# Mutations in a nanobody against a Bacteroidota helix-turn-helix protein

The target was a helix-turn-helix protein from Bacteroidota, or possibly one domain of it.

Target sequence: MTTGAILKAFRERNNLSQEDVASFLSVKREVLSYYENDSREAPLDVLEKLADLYGADLTDFFETEYNQVKANIAFAFRANGIEKSDLSEIAQFRKVVKNYFKILELERNNG

Starting nanobody, numbered sequentially rather than by an antibody scheme: DVQLQASGGGSVQAGGSLRLSCVASQNLSDSSLVGWYRQVPGSQRERVALIVRDSISYAGSVEGRFTISRDNAKNSIYLQMNNLKPEDSAVYYCRARYDGMYWGQGTQVTVSS

Computed backbone of the complex, before any changes:
């Protein structure tokens, strides 16, 4: 899969419109559409924000094998029932959870 | 236009080691992502190892055995592969991100049991 196709799959899994995600990123919907169809490369800082929003690891967006992409999307936490006005709070929460697990891994490897 | 030239593949017995190299035609310090992927005939390419900024990520099947590194002074990306298994046999492709994503031509790794 391409990066754009992966971004679209994560957005659709989270039941978000392009308008919702574009508003979160402070870009026009057309710009997000360009990222999702690979007609424009998303900047890395945009991908980091999307990883936080979707509960994904940044490296998930560069996976190419369909079954691994599906597994990564299924593993990412989906926020059903959360109002769209809360997207920034959801992204911050998911970032904290991801960083906590990374800290636990580092302590185990060092411990 | 960026070119990536992968090398270092070959045949090795299970338990052996290989080091793959990938030379970029443009300054590697301008790249935000470097990585190695592999493909077995009839399957899609799969991620093996990535460096994205300062973060390194490995596929679970190779973690602890493979080490990705880069040397910006030599414009080179490396994959040290230790304790090789027959299931590691594949064509290995390097990948780098500049103004877009670029692939190397691949280098064959064959691990005999």
């Amino acid at each position: 899969m391409t990066t754009g196709a992966i971004l679209k799959a994560f957005r659709e899994r989270n039941n978000l419109s392009q308008e919702d995600v574009a508003s979160f990123l402070s870009v026009k919907r057309e710009v997000l559409s360009y990222y999702e169809n690979d007609s424009r490369e998303a900047p890395l800082d945009v991908l980091e924000k999307l990883a936080d929003l979707y509960g994904a690891d940044l490296t998930d967006f560069f996976e190419t094998e369909y079954n691994q992409v599906k597994a990564n999307i299924a593993f990412a936490f989906r926020a059903n029932g959360i109002e769209k006005s809360d997207l920034s709070e959801i992204a911050q929460f998911r970032k904290v959870v991801k960083n906590y697990f990374k800290i636990l891994e580092l302590e185990r490897n060092n411990g | 236009d960026v070119q990536l030239q992968a090398s270092g593949g070959g045949s090795v017995q299970a338990g052996g080691s290989l080091r793959l190299s990938c030379v970029a035609s443009q300054n590697l310090s301008d790249s935000s992502l470097v990585g190695w992927y592999r493909q077995v005939p009839g399957s899609q390419r799969e991620r093996v190892a990535l460096i994205v900024r300062d973060s390194i990520s490995y596929a679970g099947s190779v973690e602890g055995r493979f080490t990705i590194s880069r040397d910006n002074a030599k414009n080179s990306i490396y994959l040290q592969m230790n304790n090789l298994k027959p299931e590691d046999s594949a064509v290995y492709y390097c990948r780098a991100r500049y103004d877009g994503m670029y692939w190397g031509q691949g280098t064959q790794v064959t691990v005999s049991s």

All structures and binding effects described here were predicted computationally, not measured.

## Variant 1: L33W+R97M

In the starting nanobody, which served as the initial reference, Leu33 of CDR1 lay against target Phe62. Arg97 of CDR3 touched the same ring, formed a salt bridge with target Glu41 and hydrogen-bonded to the backbone of target Ala42. Replacing them with tryptophan and methionine was predicted to weaken binding greatly. No reliable binding mode emerged. Tryptophan may have crowded Phe62, and methionine cannot donate a side-chain hydrogen bond, but the two effects could not be separated.

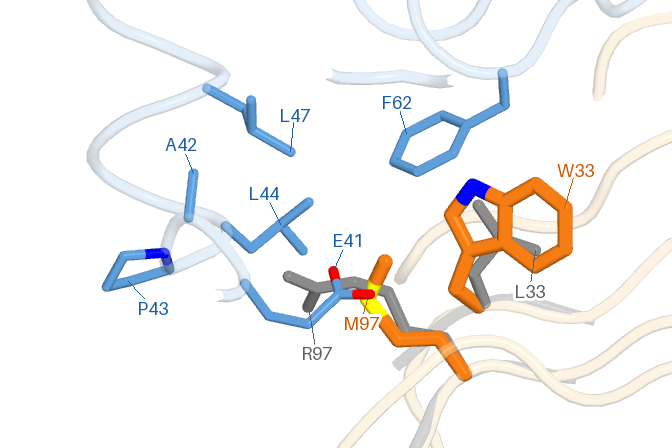
L33W+R97M overlaid on the reference pose near target Glu41, Ala42 and Phe62, with old side chains in gray, new ones in orange and target residues in blue. Here and below, any dashes link polar atoms that lie close in one sampled model; the text counts only contacts that most of the models share.

## Variant 2: V52L

Val52 of CDR2 rested on target Leu44, Leu58 and Thr59, a largely nonpolar helical surface. Lengthening it to leucine was computed to be favorable, and this variant became the reference. Leu52 retained Leu58 and Thr59 and reached target Phe62 in place of Leu44, while binder Ser57 lost contact with Thr59. The longer side chain probably filled this hydrophobic patch more completely.

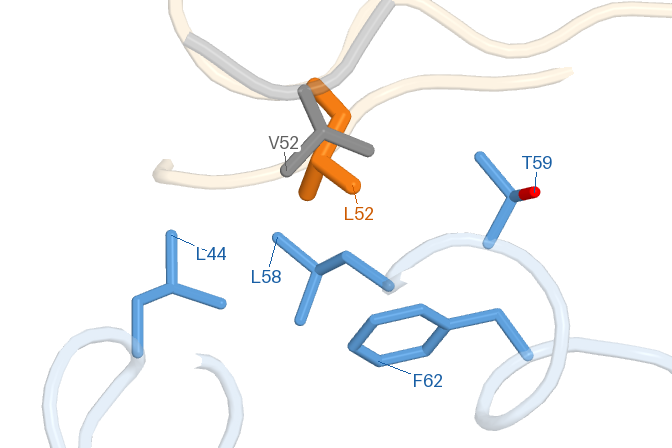
V52L beside target Leu44, Leu58, Thr59 and Phe62.

## Variant 3: R53K

Arg53 of CDR2 leaned on target Leu44 and formed a salt bridge with target Glu48. With lysine in its place, the nanobody was predicted to bind much worse, so arginine was retained. The complex could not be modelled with confidence. Since the charge was preserved, this background may have depended on arginine's longer reach or its broader hydrogen-bonding group.

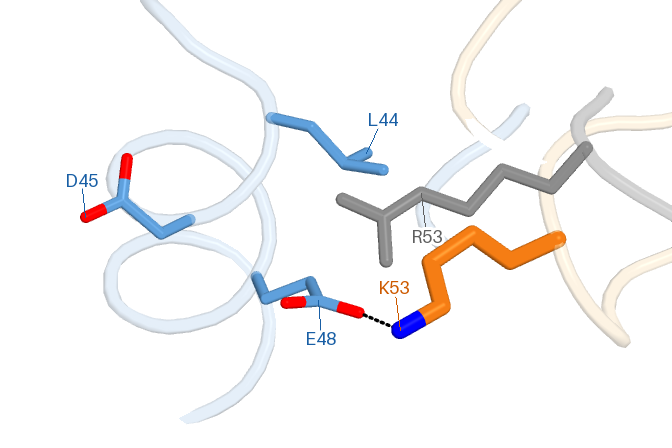
R53K with target Leu44, Asp45 and Glu48.

## Variant 4: L50G+L52Y

Two CDR2 leucines were exchanged: Leu50, which touched target Thr59, for glycine, and Leu52, which covered target Leu58, Thr59 and Phe62, for tyrosine. Computed binding went down sharply, and the reference stood. The variant had no dependable placement on the target. Glycine could have left a cavity and tyrosine could have overfilled its site, although neither was tested alone.

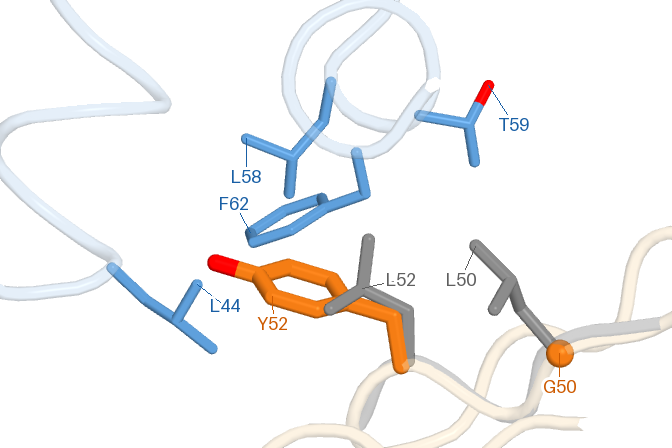
L50G+L52Y superimposed on the reference pose, facing target Leu58, Thr59 and Phe62.

## Variant 5: R97I+D99P

In CDR3, isoleucine replaced Arg97, still engaged with target Glu41, Ala42 and Phe62, and proline replaced Asp99, which only grazed Glu41. The pair was expected to reduce affinity substantially and was discarded. No convincing complex was obtained. Isoleucine's short reach and lack of a hydrogen-bond donor, or distortion of the loop by proline, might each have contributed.

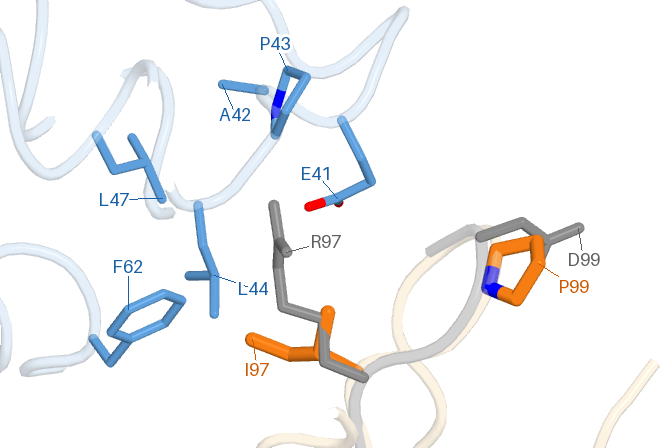
R97I+D99P placed on the reference pose near target Glu41, Ala42 and Phe62.

## Variant 6: G100S

Gly100 of CDR3, in marginal contact with target Glu41, was changed to serine. Computed binding was essentially unchanged, and glycine stayed. Serine likewise only brushed Glu41, suggesting that its hydroxyl found no useful partner at the edge of the interface.

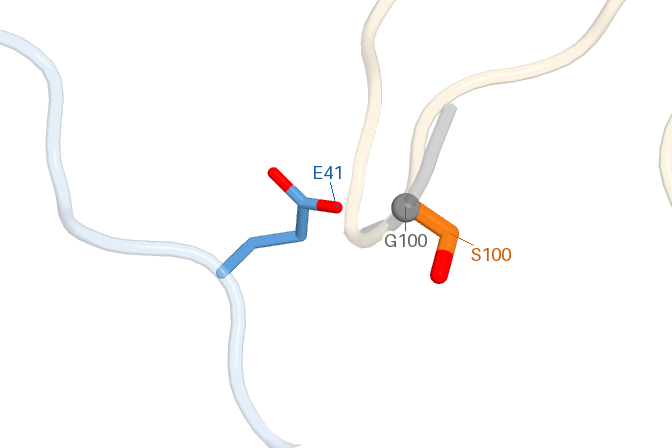
G100S next to target Glu41.

## Variant 7: R97Y+M101F

Two aromatic residues were introduced into CDR3. Tyrosine replaced Arg97, the partner of target Glu41, Ala42 and Phe62, and phenylalanine replaced Met101, which also touched Phe62. Together they were predicted to strengthen binding, and both joined V52L in the reference.

Tyr97 lay against target Pro43 and Leu44 and hydrogen-bonded to the Leu44 backbone, while Phe101 met Glu41 and Phe62. In the binder framework, Arg47 gained contact with Phe62 and target Thr64, including a backbone hydrogen bond to the latter. Binder Tyr37 lost its hold on both residues, and binder Arg45 its hydrogen bond to Thr64. Aromatic packing plausibly outweighed the loss of the Arg97 salt bridge, but the gain could not be assigned to either mutation alone.

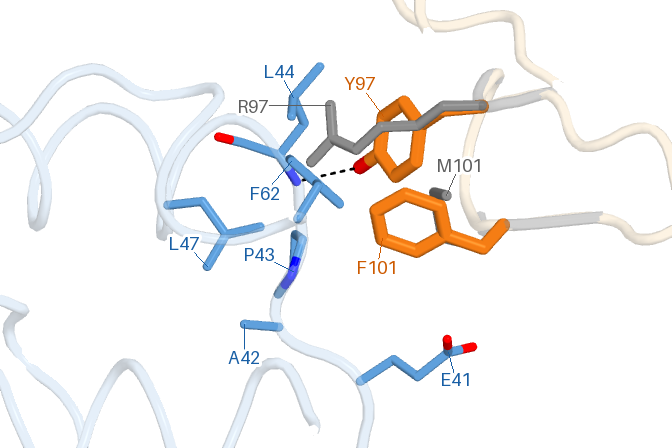
R97Y+M101F near target Glu41, Pro43, Leu44 and Phe62, with the previous binder overlaid on the new pose.

## Variant 8: R53K

Lysine was again substituted for binder Arg53, whose only steady contact was now the salt bridge with target Glu48. The mutation was computed to be strongly unfavorable and was not kept. The binding mode was uncertain, so the cause could only be inferred: lysine may have reached Glu48 poorly from this orientation.

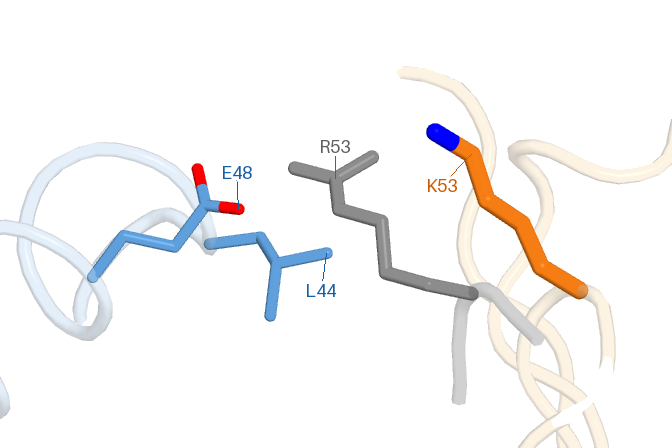
R53K overlaid on the reference pose beside target Leu44 and Glu48.

## Variant 9: Y97E+F101I

Binder Tyr97, which contacted target Pro43 and Leu44, became glutamate, and binder Phe101, which contacted target Glu41 and Phe62, became isoleucine. This variant was predicted to bind far worse, and both rings were retained. It yielded no trustworthy pose. Besides removing aromatic surface, the mutations may have brought a repulsive negative charge close to Glu41.

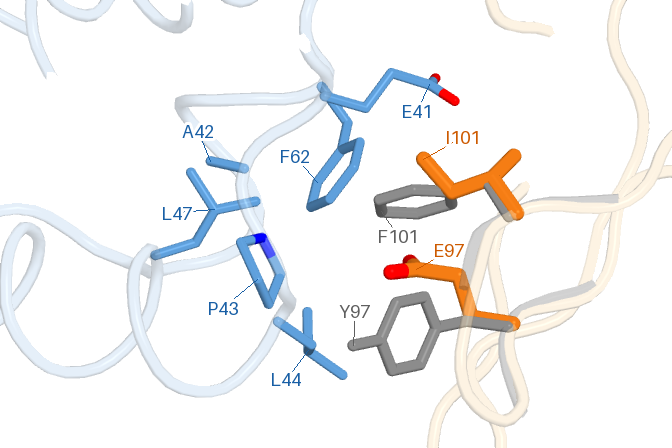
Y97E+F101I on the reference pose, with target Glu41, Pro43, Leu44 and Phe62.

## Variant 10: L52P

Binder Leu52, by now spanning target Leu44, Leu58, Thr59 and Phe62, was mutated to proline. Computed binding went down steeply, leaving the reference as it was. Pro52 touched only Thr59. Binder Leu33 and Ser57 picked up Leu44 and Thr59, respectively, and binder Arg47 stopped packing against target Thr64. The compact ring probably left much of the hydrophobic patch uncovered and may also have strained CDR2.

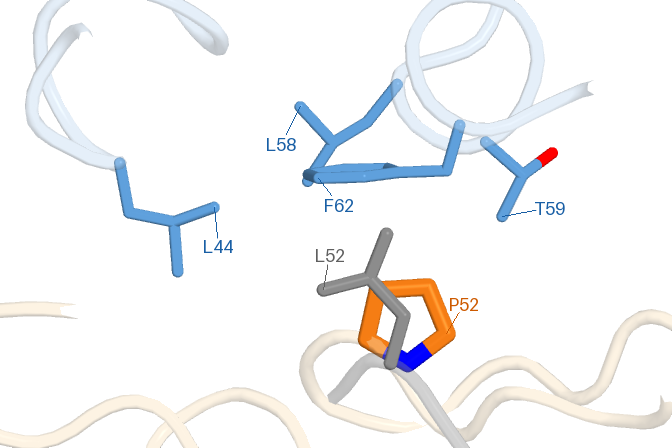
L52P facing target Leu44, Leu58, Thr59 and Phe62.

## Variant 11: G100S

Serine was retested at binder Gly100, which no longer had any persistent contact with the target. The change was computed to be roughly neutral and was not adopted. Ser100 made no lasting contact either, consistent with a position outside the binding surface.

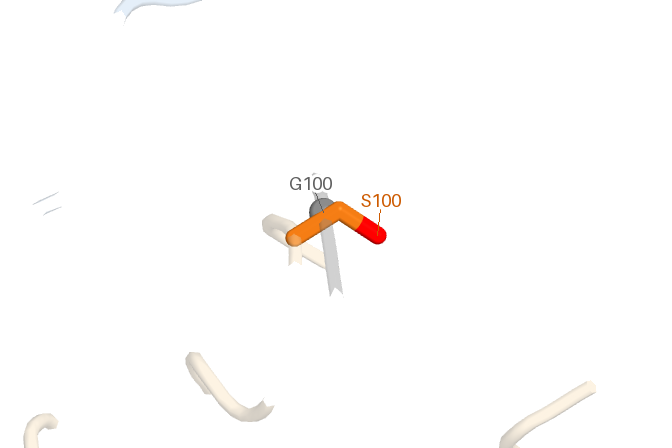
G100S, with no target residue near enough to be drawn.

## Variant 12: L52D

Aspartate took the place of binder Leu52 amid target Leu44, Leu58, Thr59 and Phe62. It was expected to reduce affinity severely, so leucine remained. No well-defined complex was predicted. Aspartate is branched like leucine, but burying its charge against nonpolar side chains would likely cost hydration with little in return.

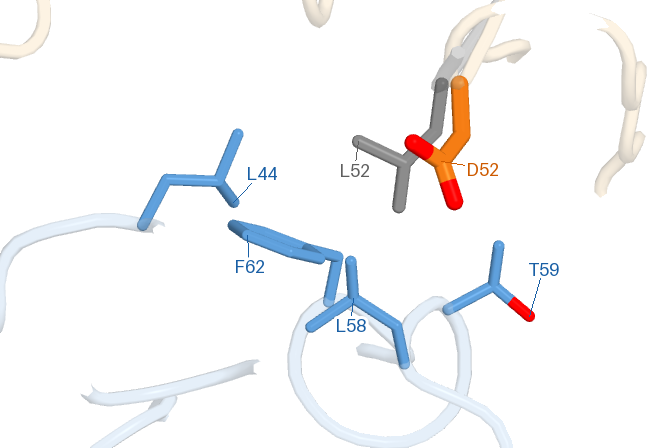
L52D superimposed on the reference pose among target Leu44, Leu58, Thr59 and Phe62.

## Variant 13: F101I

Binder Phe101, lying against target Glu41 and Phe62, was changed to isoleucine, this time with Tyr97 intact. The single mutation was predicted to weaken binding markedly and was rejected. Although the variant could not be positioned reliably, the result suggested that a side chain branched near the backbone reached Phe62 less well than phenylalanine or the original methionine. F101I could thus account for the loss in variant 9, leaving the effect of Y97E unresolved.

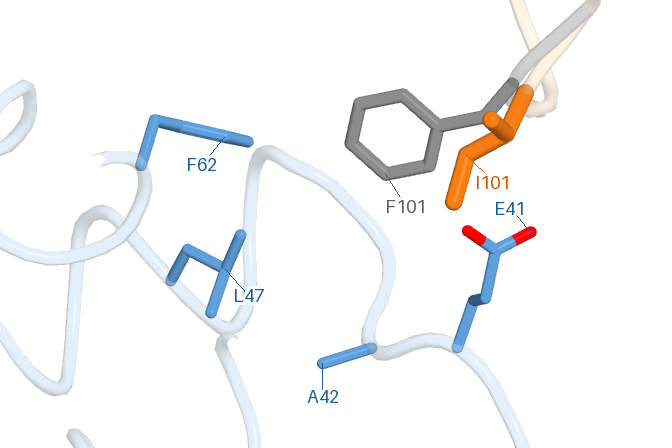
F101I placed on the reference pose near target Glu41, Ala42, Leu47 and Phe62.

## Variant 14: R95M

Arg95 of CDR3, which at this stage formed a salt bridge with target Glu41, was replaced by methionine. The mutation was expected to enhance affinity and was carried into the reference.

Met95 had no stable target contact, but the nanobody shifted. Binder Leu33, Arg47 and Leu50 gained packing against target Leu44, Glu63 and Thr59, respectively. Arg47 left target Phe62, and binder Leu52 left Leu44 and Thr59. Direct contacts at position 95 did not explain the gain; removing a charge may have let neighboring residues settle more favorably.

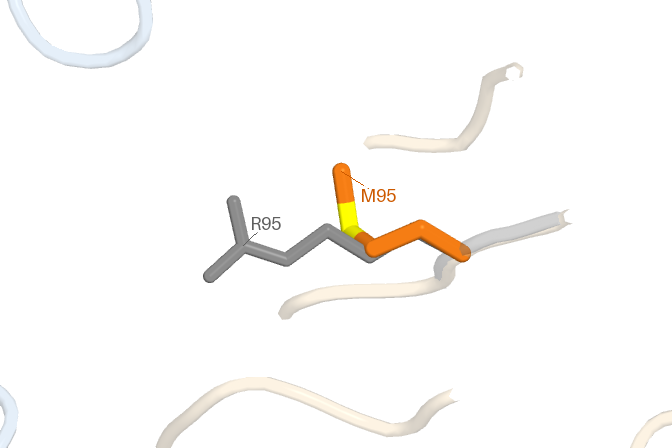
R95M with the previous binder overlaid on the new pose and no target residue close enough to show.

## Variant 15: S31T+Y97N

Threonine replaced Ser31 of CDR1, which scarcely reached target Leu44. Asparagine replaced binder Tyr97, which in the shifted pose hydrogen-bonded to the target's Ala42 backbone and nestled among its Ala42, Leu44, Leu47 and Phe62. The combination was computed to be highly unfavorable and was dropped. No credible pose remained. Asparagine can hydrogen-bond but was probably too small to fill the tyrosine site, although a contribution from S31T could not be excluded.

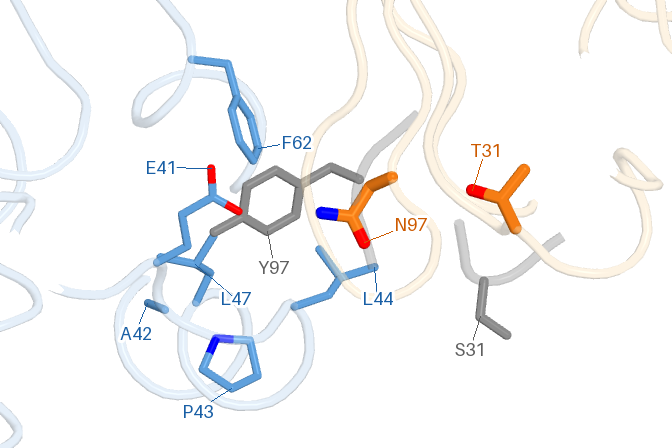
S31T+Y97N with target Ala42, Leu44, Leu47 and Phe62.

## Variant 16: R53K

Binder Arg53, still paired with target Glu48, was mutated to lysine in the background containing Met95. Computed binding stayed about level, and the reference kept arginine. Lys53 made only glancing contact with Glu48. Given the large earlier penalties for this mutation, the shifted pose perhaps relied less on that salt bridge.

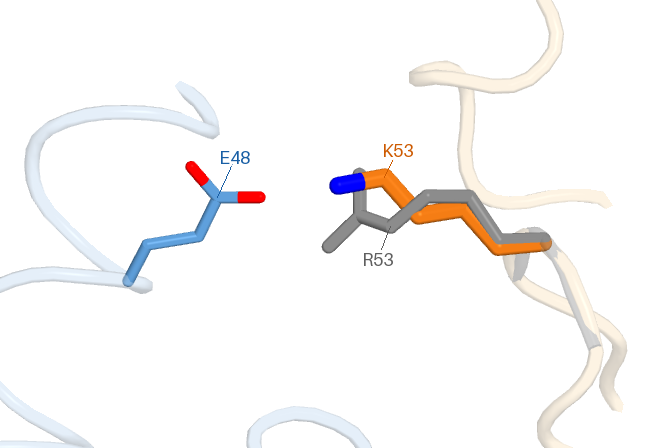
R53K beside target Glu48.

## The resulting design and the target's preferences

The best design was variant 14, carrying V52L+R95M+R97Y+M101F. It was predicted to bind far better than the starting nanobody, and its interface was modelled with confidence.

Final sequence: DVQLQASGGGSVQAGGSLRLSCVASQNLSDSSLVGWYRQVPGSQRERVALILRDSISYAGSVEGRFTISRDNAKNSIYLQMNNLKPEDSAVYYCMAYYDGFYWGQGTQVTVSS

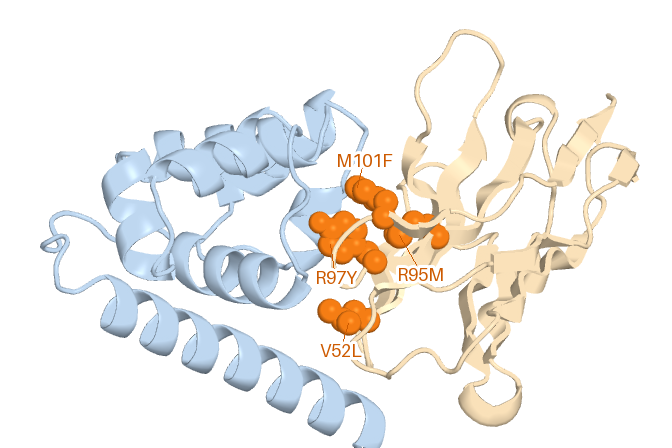
The whole final complex, with the target in pale blue, the binder in pale orange and the side chains of V52L+R95M+R97Y+M101F as orange spheres.

The predictions favored well-fitted hydrophobic coverage of target Leu44, Leu47, Leu58 and especially Phe62, which was surrounded by binder Leu33, Leu50, Tyr97 and Phe101. Position 52 was best served by leucine, position 101 by an aromatic ring, and position 97 by a large side chain able both to pack and to hydrogen-bond to the target backbone. At position 95, neutral methionine was preferred to arginine.

Polar contacts completed the modelled interface. Binder Arg47 paired with target Glu63 and binder Arg53 with target Glu48, while the backbones of binder Arg47, Tyr98 and Phe101 hydrogen-bonded to target Thr64, Leu44 and Glu41, respectively. Arginine was the safer residue at position 53, since lysine was tolerated only after R95M, and serine at position 100 offered nothing.

The predictions argued against proline or aspartate at position 52 and isoleucine at position 101. With less certainty, because they were tested only in pairs, they also disfavored aliphatic or short polar residues at position 97, bulky aromatics at positions 33 and 52, glycine at position 50 and proline at position 99.